# Editing a minibinder against a Cellvibrio immunity protein

The target was the Immunity protein 30 domain-containing protein from Cellvibrio.

Target sequence: MNNISFEDSWIFLAMKYAENESQDYYTRLIGYCDSINHAIPAYGDFIATYNKLLYISAIKNEEGMVKILEFGNAIYEAALKKRAQDSQPWELVELICTELKPYKLKSACRQAPLSEQEYLAAIDRYKNINL

Starting binder sequence: QALRDAGYLLPPEEVERIRRGGVASLSPARRRDYIDVRTAIYRVLRERGMRARDINREAVLDYLENEVLPQ

Folding the sequences together gives this model.
Amino acid sequence: MNNISFEDSWIFLAMKYAENESQDYYTRLIGYCDSINHAIPAYGDFIATYNKLLYISAIKNEEGMVKILEFGNAIYEAALKKRAQDSQPWELVELICTELKPYKLKSACRQAPLSEQEYLAAIDRYKNINL
Amino acid sequence: QALRDAGYLLPPEEVERIRRGGVASLSPARRRDYIDVRTAIYRVLRERGMRARDINREAVLDYLENEVLPQ
């Protein structure tokens, strides 16, 4: 029932950028979110997107961290091929949104890779890093 | 409420610094406040139907100056 949103695609791109992070993973992921869109997603929005992307097998949970699966990488690569030189990160997010639009995303299952308290703590750690 | 409190802590000279140099131009204390403020403004503007592509630094700062900071 739920359709893909800009926010879903924004968070997905951040997950892609963070895929090789292992130290303080969620702080890094939040940093990518802020870098891409100059905002930090609310926990509920993050969880909703997480479950949508799990549903279509674009991502999986590996030891509490997000790993991008073959389908997710195909989405990213298709969007990247269409990206104009010197485009802003949010323009790539819009391209990803277009690539995801054909798929039915659901967030009926509410799995959480971390608690809200852990997410808020990661935000706090991000805000204390040198920008 | 949180927006109003954060706006009180970001005087016009700090808004102008952000317009010129973004987050990197701010002291650490001001960065924390601004990150919270821009996140809240982003959410408000999205709820009002503004497209994400139209929510840039200028749009956030314009909203902050005109709708959040004391007039």
């Amino acid at each position: 029932m739920n359709n893909i949103s800009f926010e879903d695609s924004w968070i997905f791109l951040a997950m892609k950028y963070a895929e090789n992070e292992s130290q303080d993973y969620y702080t890094r992921l939040i940093g990518y979110c802020d870098s891409i869109n100059h905002a930090i997603p609310a926990y509920g929005d993050f969880i909703a997107t997480y479950n949508k992307l799990l549903y279509i097998s674009a991502i999986k949970n590996e030891e509490g961290m997000v790993k991008i699966l073959e389908f997710g990488n195909a989405i990213y690569e298709a969007a990247l091929k269409k990206r104009a030189q010197d485009s802003q990160p949010w323009e790539l997010v819009e391209l990803i949104c277009t690539e995801l639009k054909p798929y039915k995303l659901k967030s009926a299952c509410r799995q959480a890779p971390l608690s809200e308290q852990e997410y808020l703590a990661a935000i706090d750690r991000y805000k204390n890093i040198n920008l | 409420q949180a927006l109003r409190d954060a706006g009180y802590l970001l005087p016009p000279e700090e808004v102008e610094r952000i317009r010129r140099g973004g987050v990197a131009s701010l002291s650490p204390a001001r960065r924390r406040d601004y990150i919270d403020v821009r996140t809240a403004i982003y959410r408000v503007l999205r709820e009002r139907g503004m497209r994400a592509r139209d929510i840039n630094r200028e749009a956030v700062l314009d909203y902050l100056e005109n709708e959040v900071l004391p007039q």

All structures here, and every gain, loss or lack of change in binding, were computed rather than measured.

## Round 1: R53->E

Predicted binding, given R53->E, dropped sharply. From a binder loop, R53 had rested against the target's W90 and E94 and formed a salt bridge with E94. With glutamate there, the binder could not be placed reliably. The likely cause was that a shorter, negative side chain now faced another acid, turning attraction into repulsion.

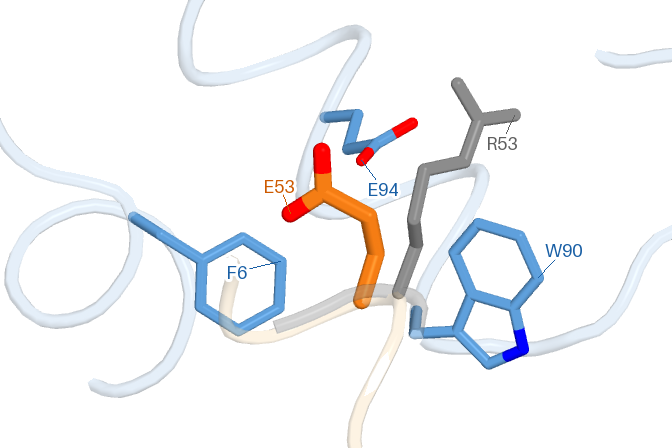
R53->E laid onto the earlier design's pose, with the old side chain gray, the new one orange and target residues F6, W90 and E94 blue. Throughout, dashed lines are the polar contacts of just the one model drawn; only those that persist from model to model count as bonds in the text.

## Round 2: N56->T

Computed against the best design so far, N56->T came out about flat for binding. Neither asparagine nor threonine at this binder loop position made a lasting contact with the target, so there was probably little to gain or lose. The starting design was retained.

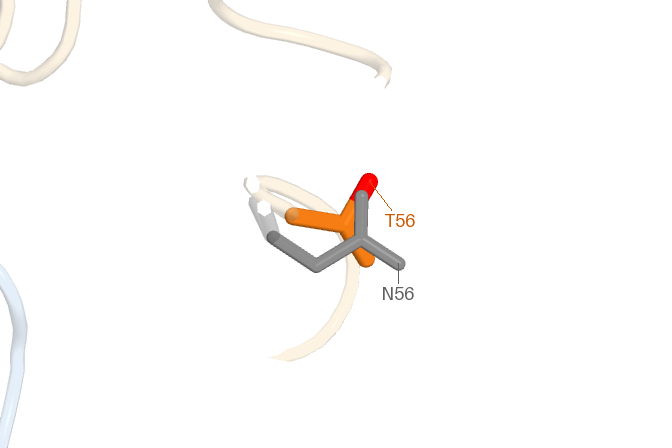
N56->T, with no target residue near enough to be drawn.

## Round 3: R43->W

Under R43->W, the modelled affinity moved downward. R43, on the binder's third helix, had hydrogen-bonded to the backbone of target I40 and leaned on target A42. Tryptophan lay against the target's E7 and W10 instead. That new surface apparently did not make up for the way the slender, charged arginine fitted the target loop.

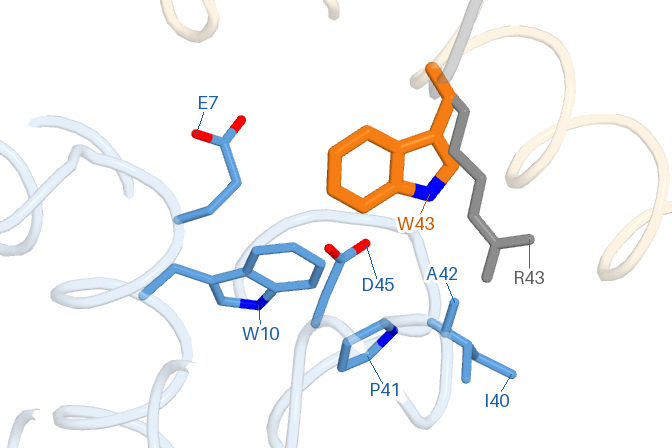
R43->W among target residues E7, W10, I40, P41, A42 and D45.

## Round 4: R38->M

With R38->M, predicted binding fell steeply. R38, also on helix 3, had made a salt bridge with target D34 while lying against target H38, and the variant had no dependable position on the target. Methionine is long and flexible but uncharged, which suggested that reach alone could not replace the pairing with D34.

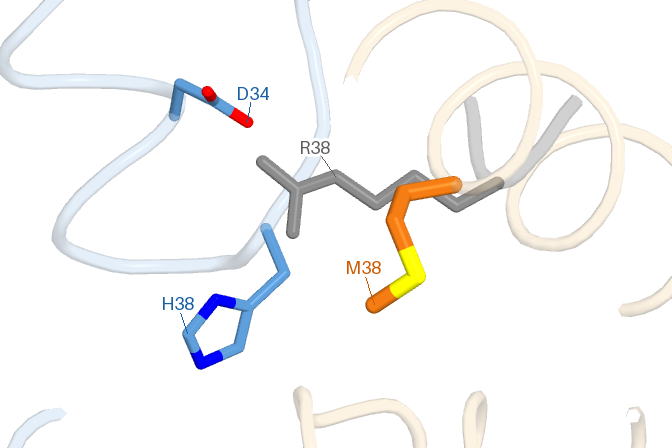
R38->M beside target residues D34 and H38.

## Round 5: R38->F

Set against the best design so far, R38->F computed as strongly negative for binding. An aromatic ring could in principle stack on the target's H38, but it cannot reproduce arginine's salt bridge to target D34. No convincing complex emerged, again pointing to a need for positive charge here.

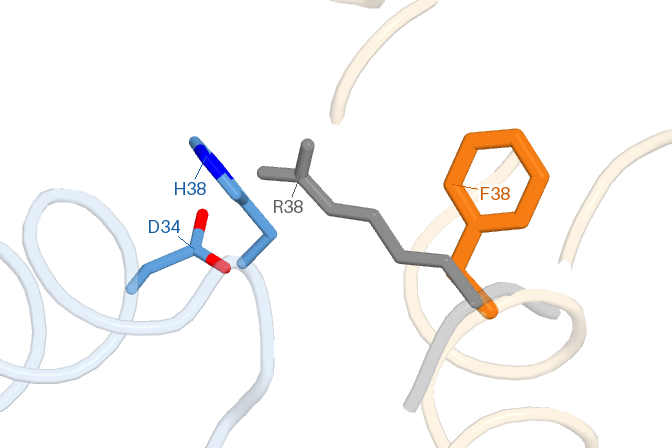
R38->F laid onto the earlier design's pose, near target residues D34 and H38.

## Round 6: R43->L

Under R43->L, the expected affinity moved far downward. Arginine's contacts with target I40 and A42 gave way to an uncertain placement of the whole binder. Leucine is shorter and entirely nonpolar in its side chain, plausibly a poor match for a loop that presents polar backbone groups.

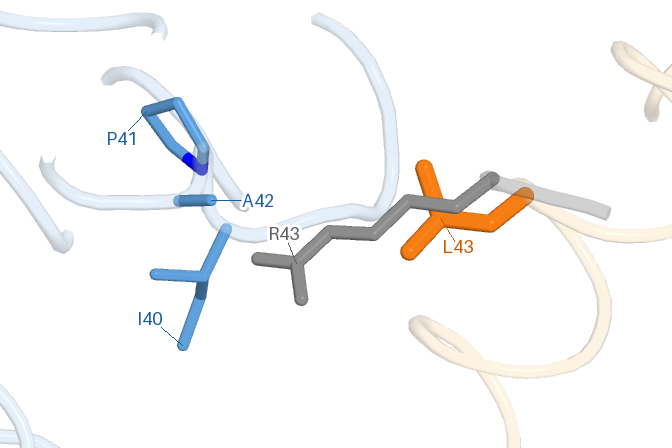
R43->L next to target residues I40, P41 and A42.

## Round 7: T39->Y

Binding, given T39->Y, was predicted to drop heavily. The small T39 on binder helix 3 had hydrogen-bonded to the backbone of target I40, and with tyrosine no reliable arrangement was found. Tyrosine also carries a hydroxyl, but at the far end of a large ring, which probably could not fit where the helix ran close to the target loop.

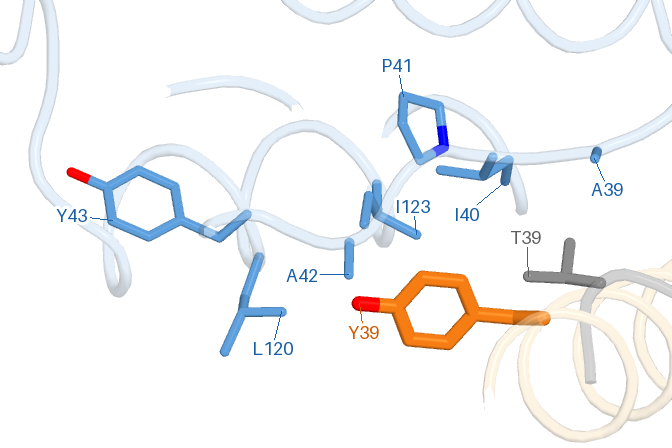
T39->Y with target residues A39 through Y43, L120 and I123.

## Round 8: R53->W

Compared with the best design so far, R53->W was computed to be positive for binding. Tryptophan gave up the salt bridge to target E94, but stayed against W90 and E94 and also reached the target's F6. Elsewhere, binder R32 lost its hydrogen bond to target N128. A broad ring system seemed to suit this partly aromatic patch better than a charge pair did. The edit was carried forward.

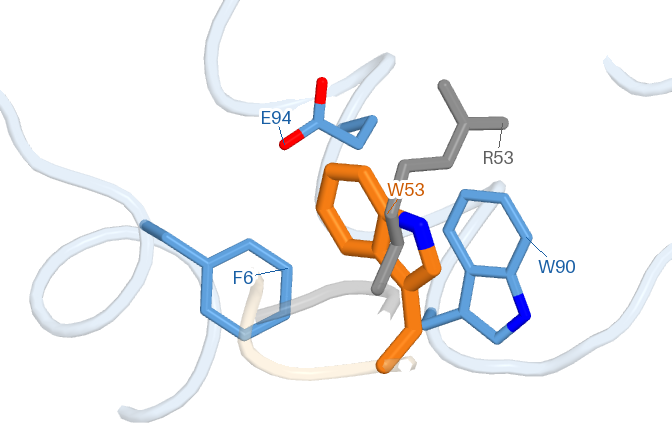
R53->W with target residues F6, W90 and E94.

## Round 9: R32->T

Under R32->T, made on the design now carrying W53, predicted affinity moved sharply downward. Threonine on helix 3 still touched target K127, as arginine had, but binder D36 no longer nestled against that lysine. The short, branched threonine is less comfortable in a helix and may have disturbed the local fit, though the contacts hardly explained so large a loss.

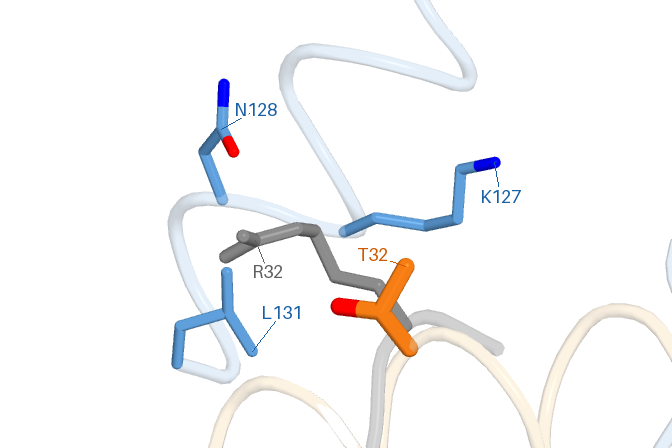
R32->T near target residues K127, N128 and L131.

## Round 10: P28->G

Modelled binding dropped with P28->G. P28, early in binder helix 3, had sat against the target's last residue, L131, which glycine only grazed. Binder R32 regained its hydrogen bond to target N128, but that was not enough. Removing the proline ring probably cost a nonpolar contact and may also have loosened the start of the helix.

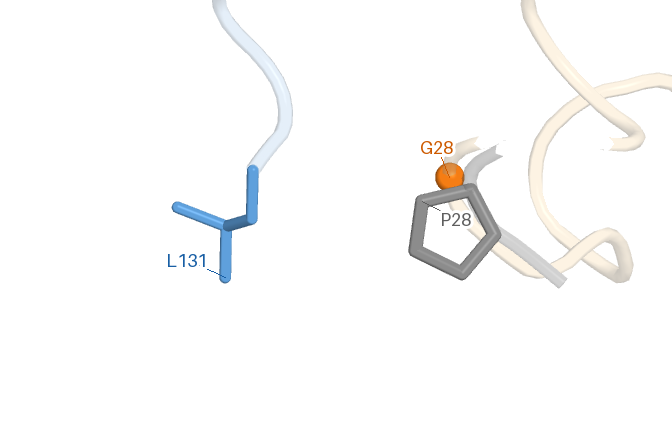
P28->G beside target residue L131.

## Round 11: R38->L

Computed against the best design so far, R38->L was strongly negative for binding. Where arginine had engaged target D34 and H38, leucine left the binder without a trustworthy placement, even with W53 present. Flexible, aromatic and branched nonpolar side chains had now all fared alike here, consistent with the salt bridge being what they lacked.

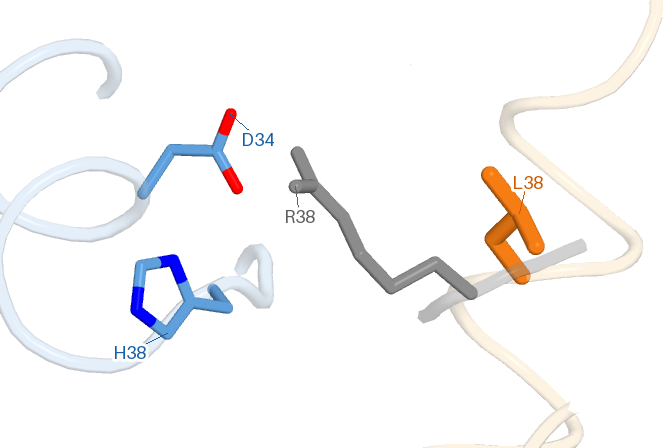
R38->L laid onto the earlier design's pose, with target residues D34 and H38.

## Round 12: R31->W

Under R31->W, the computed affinity moved a long way down. In the best design so far, R31 on helix 3 hydrogen-bonded to the backbone of target L131. Tryptophan pressed against L131 without that bond, and binder P28 lost its own contact with the leucine, although binder R32 recovered its bond to target N128. The bulky ring may have both removed a polar anchor and drawn L131 away from the proline.

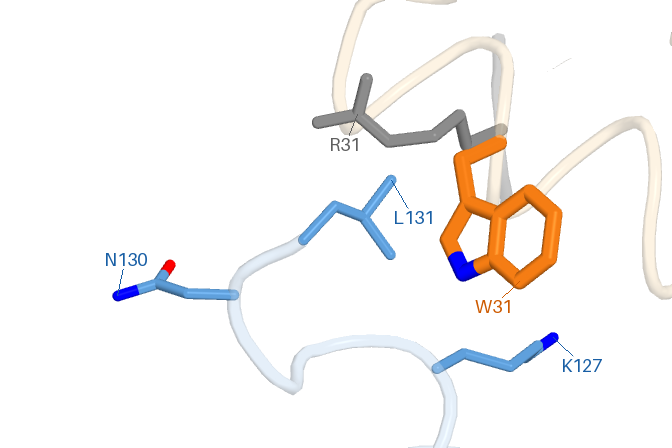
R31->W among target residues K127, N130 and L131.

## Round 13: R43->W

Given R43->W, this time alongside W53, predicted binding dropped. The new tryptophan again met target E7 and W10, and here it also preserved the hydrogen bond to the backbone of target I40. Losing that bond therefore could not be the whole explanation at this position. Both tryptophan variants lacked arginine's charge and its contact with target A42, and either might have mattered.

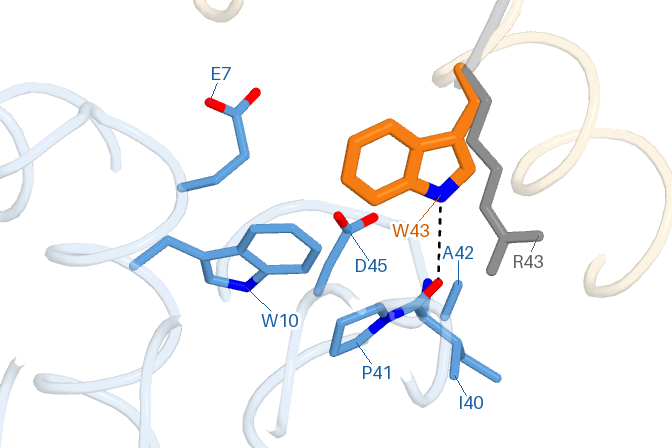
R43->W in the W53 design, with target residues E7, W10, I40, P41, A42 and D45.

## Round 14: R31->Y

Relative to the best design so far, R31->Y computed as negative for binding. Like tryptophan, tyrosine exchanged the hydrogen bond to the backbone of target L131 for simple packing, while binder R32 regained its bond to target N128. This time binder P28 kept its contact with L131, perhaps explaining the milder loss. Both results suggested that the target's tail preferred arginine's hydrogen bonding to a ring.

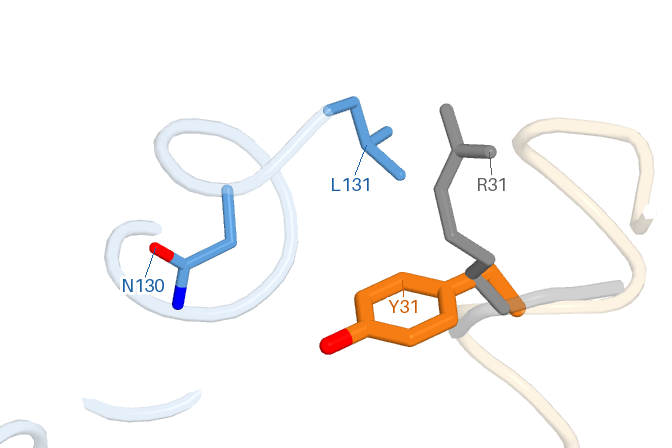
R31->Y next to target residues N130 and L131.

## Round 15: A59->V

Under A59->V, the predicted affinity moved upward. The position lay on the binder's fourth helix, and neither alanine nor valine touched the target consistently, so the contacts did not explain the gain. The larger side chain might have firmed up the binder's own packing, but that was conjecture. V59 was carried forward together with W53.

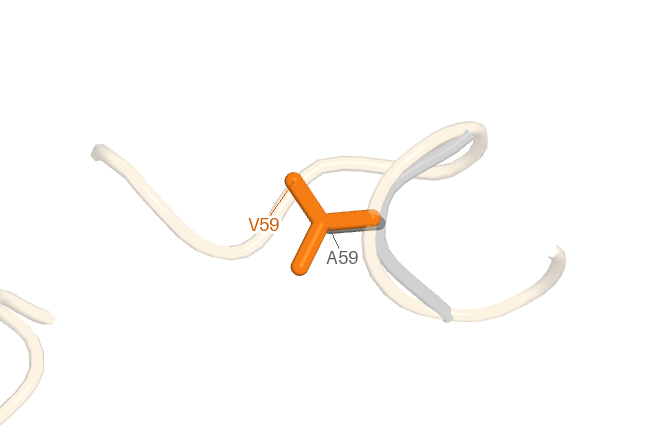
A59->V, with no target residue close enough to appear.

## Round 16: W53->A

Expected binding, given W53->A, fell steeply. The binder's tryptophan had spanned target F6, W90 and E94, and once it was trimmed to a methyl group the complex could no longer be modelled with confidence. Taken with the arginine and glutamate results, this suggested that the patch needed a large side chain able to cover it without repelling E94.

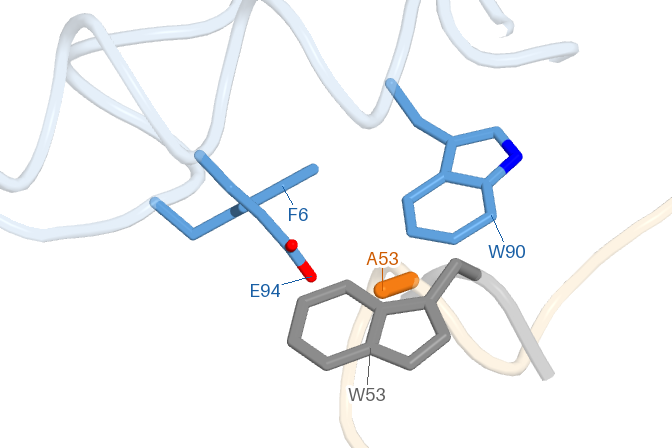
W53->A facing target residues F6, W90 and E94.

## Round 17: R32->A

Computed against the best design so far, R32->A came out negative for binding. In that design R32 lay against both K127 and L131 of the target, and alanine kept only L131. Binder I35 picked up a contact with target Y126, while binder R31 lost the hydrogen bond it had by then been making to the backbone of target N130. Since threonine had also done poorly, arginine's length or charge probably helped seat this end of the helix.

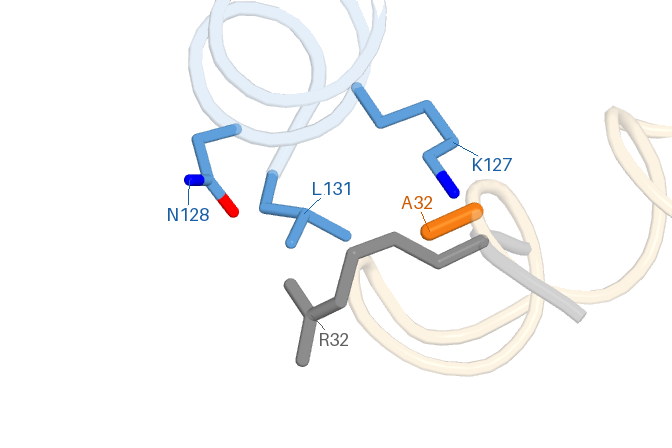
R32->A near target residues K127, N128 and L131.

## The final design and what the target wants

The best design overall came from round 15. It carried R53->W and A59->V and was predicted to bind better than the starting design, with a confidently modelled interface.

Final binder sequence: QALRDAGYLLPPEEVERIRRGGVASLSPARRRDYIDVRTAIYRVLRERGMRAWDINREVVLDYLENEVLPQ

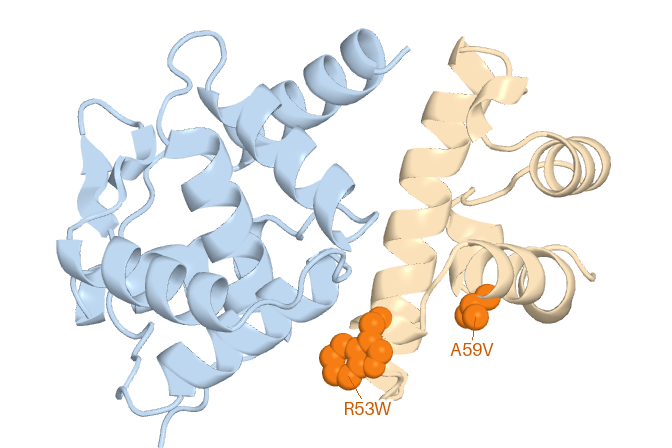
The whole final complex, with the target pale blue, the binder pale orange and the side chains that differ from the start as orange spheres.

The predictions favored a largely polar helix 3 as the main binding surface. Binder R38, D36 and R46 formed salt bridges with target D34, K127 and E7, respectively, while the small T39 and the long R43 hydrogen-bonded to the backbone of target I40. Binder Y42 hydrogen-bonded to target E7 and N37 and lay against W10 and A39, and binder I35 rested on target K127. I35, D36, Y42 and R46 were never edited, so their importance was inferred from contacts alone.

At the target's C-terminal end, the predictions favored binder P28 against L131, R31 bonding to the backbone, and R32 lying along K127 and L131. At the target's F6, W90 and E94 patch, they favored a large aromatic side chain at binder position 53, with the neighbouring A52 also touching F6. Valine was preferred to alanine at binder position 59, without any steady target contact.

The predictions argued against nonpolar or aromatic replacements for the binder's R31, R38 and R43, a bulky ring at 39, smaller residues at 28 and 32, and an acidic or tiny side chain at 53. Of the places where an aromatic ring was tried, it helped only at 53, where it met the target's own aromatic residues while keeping the packing already there.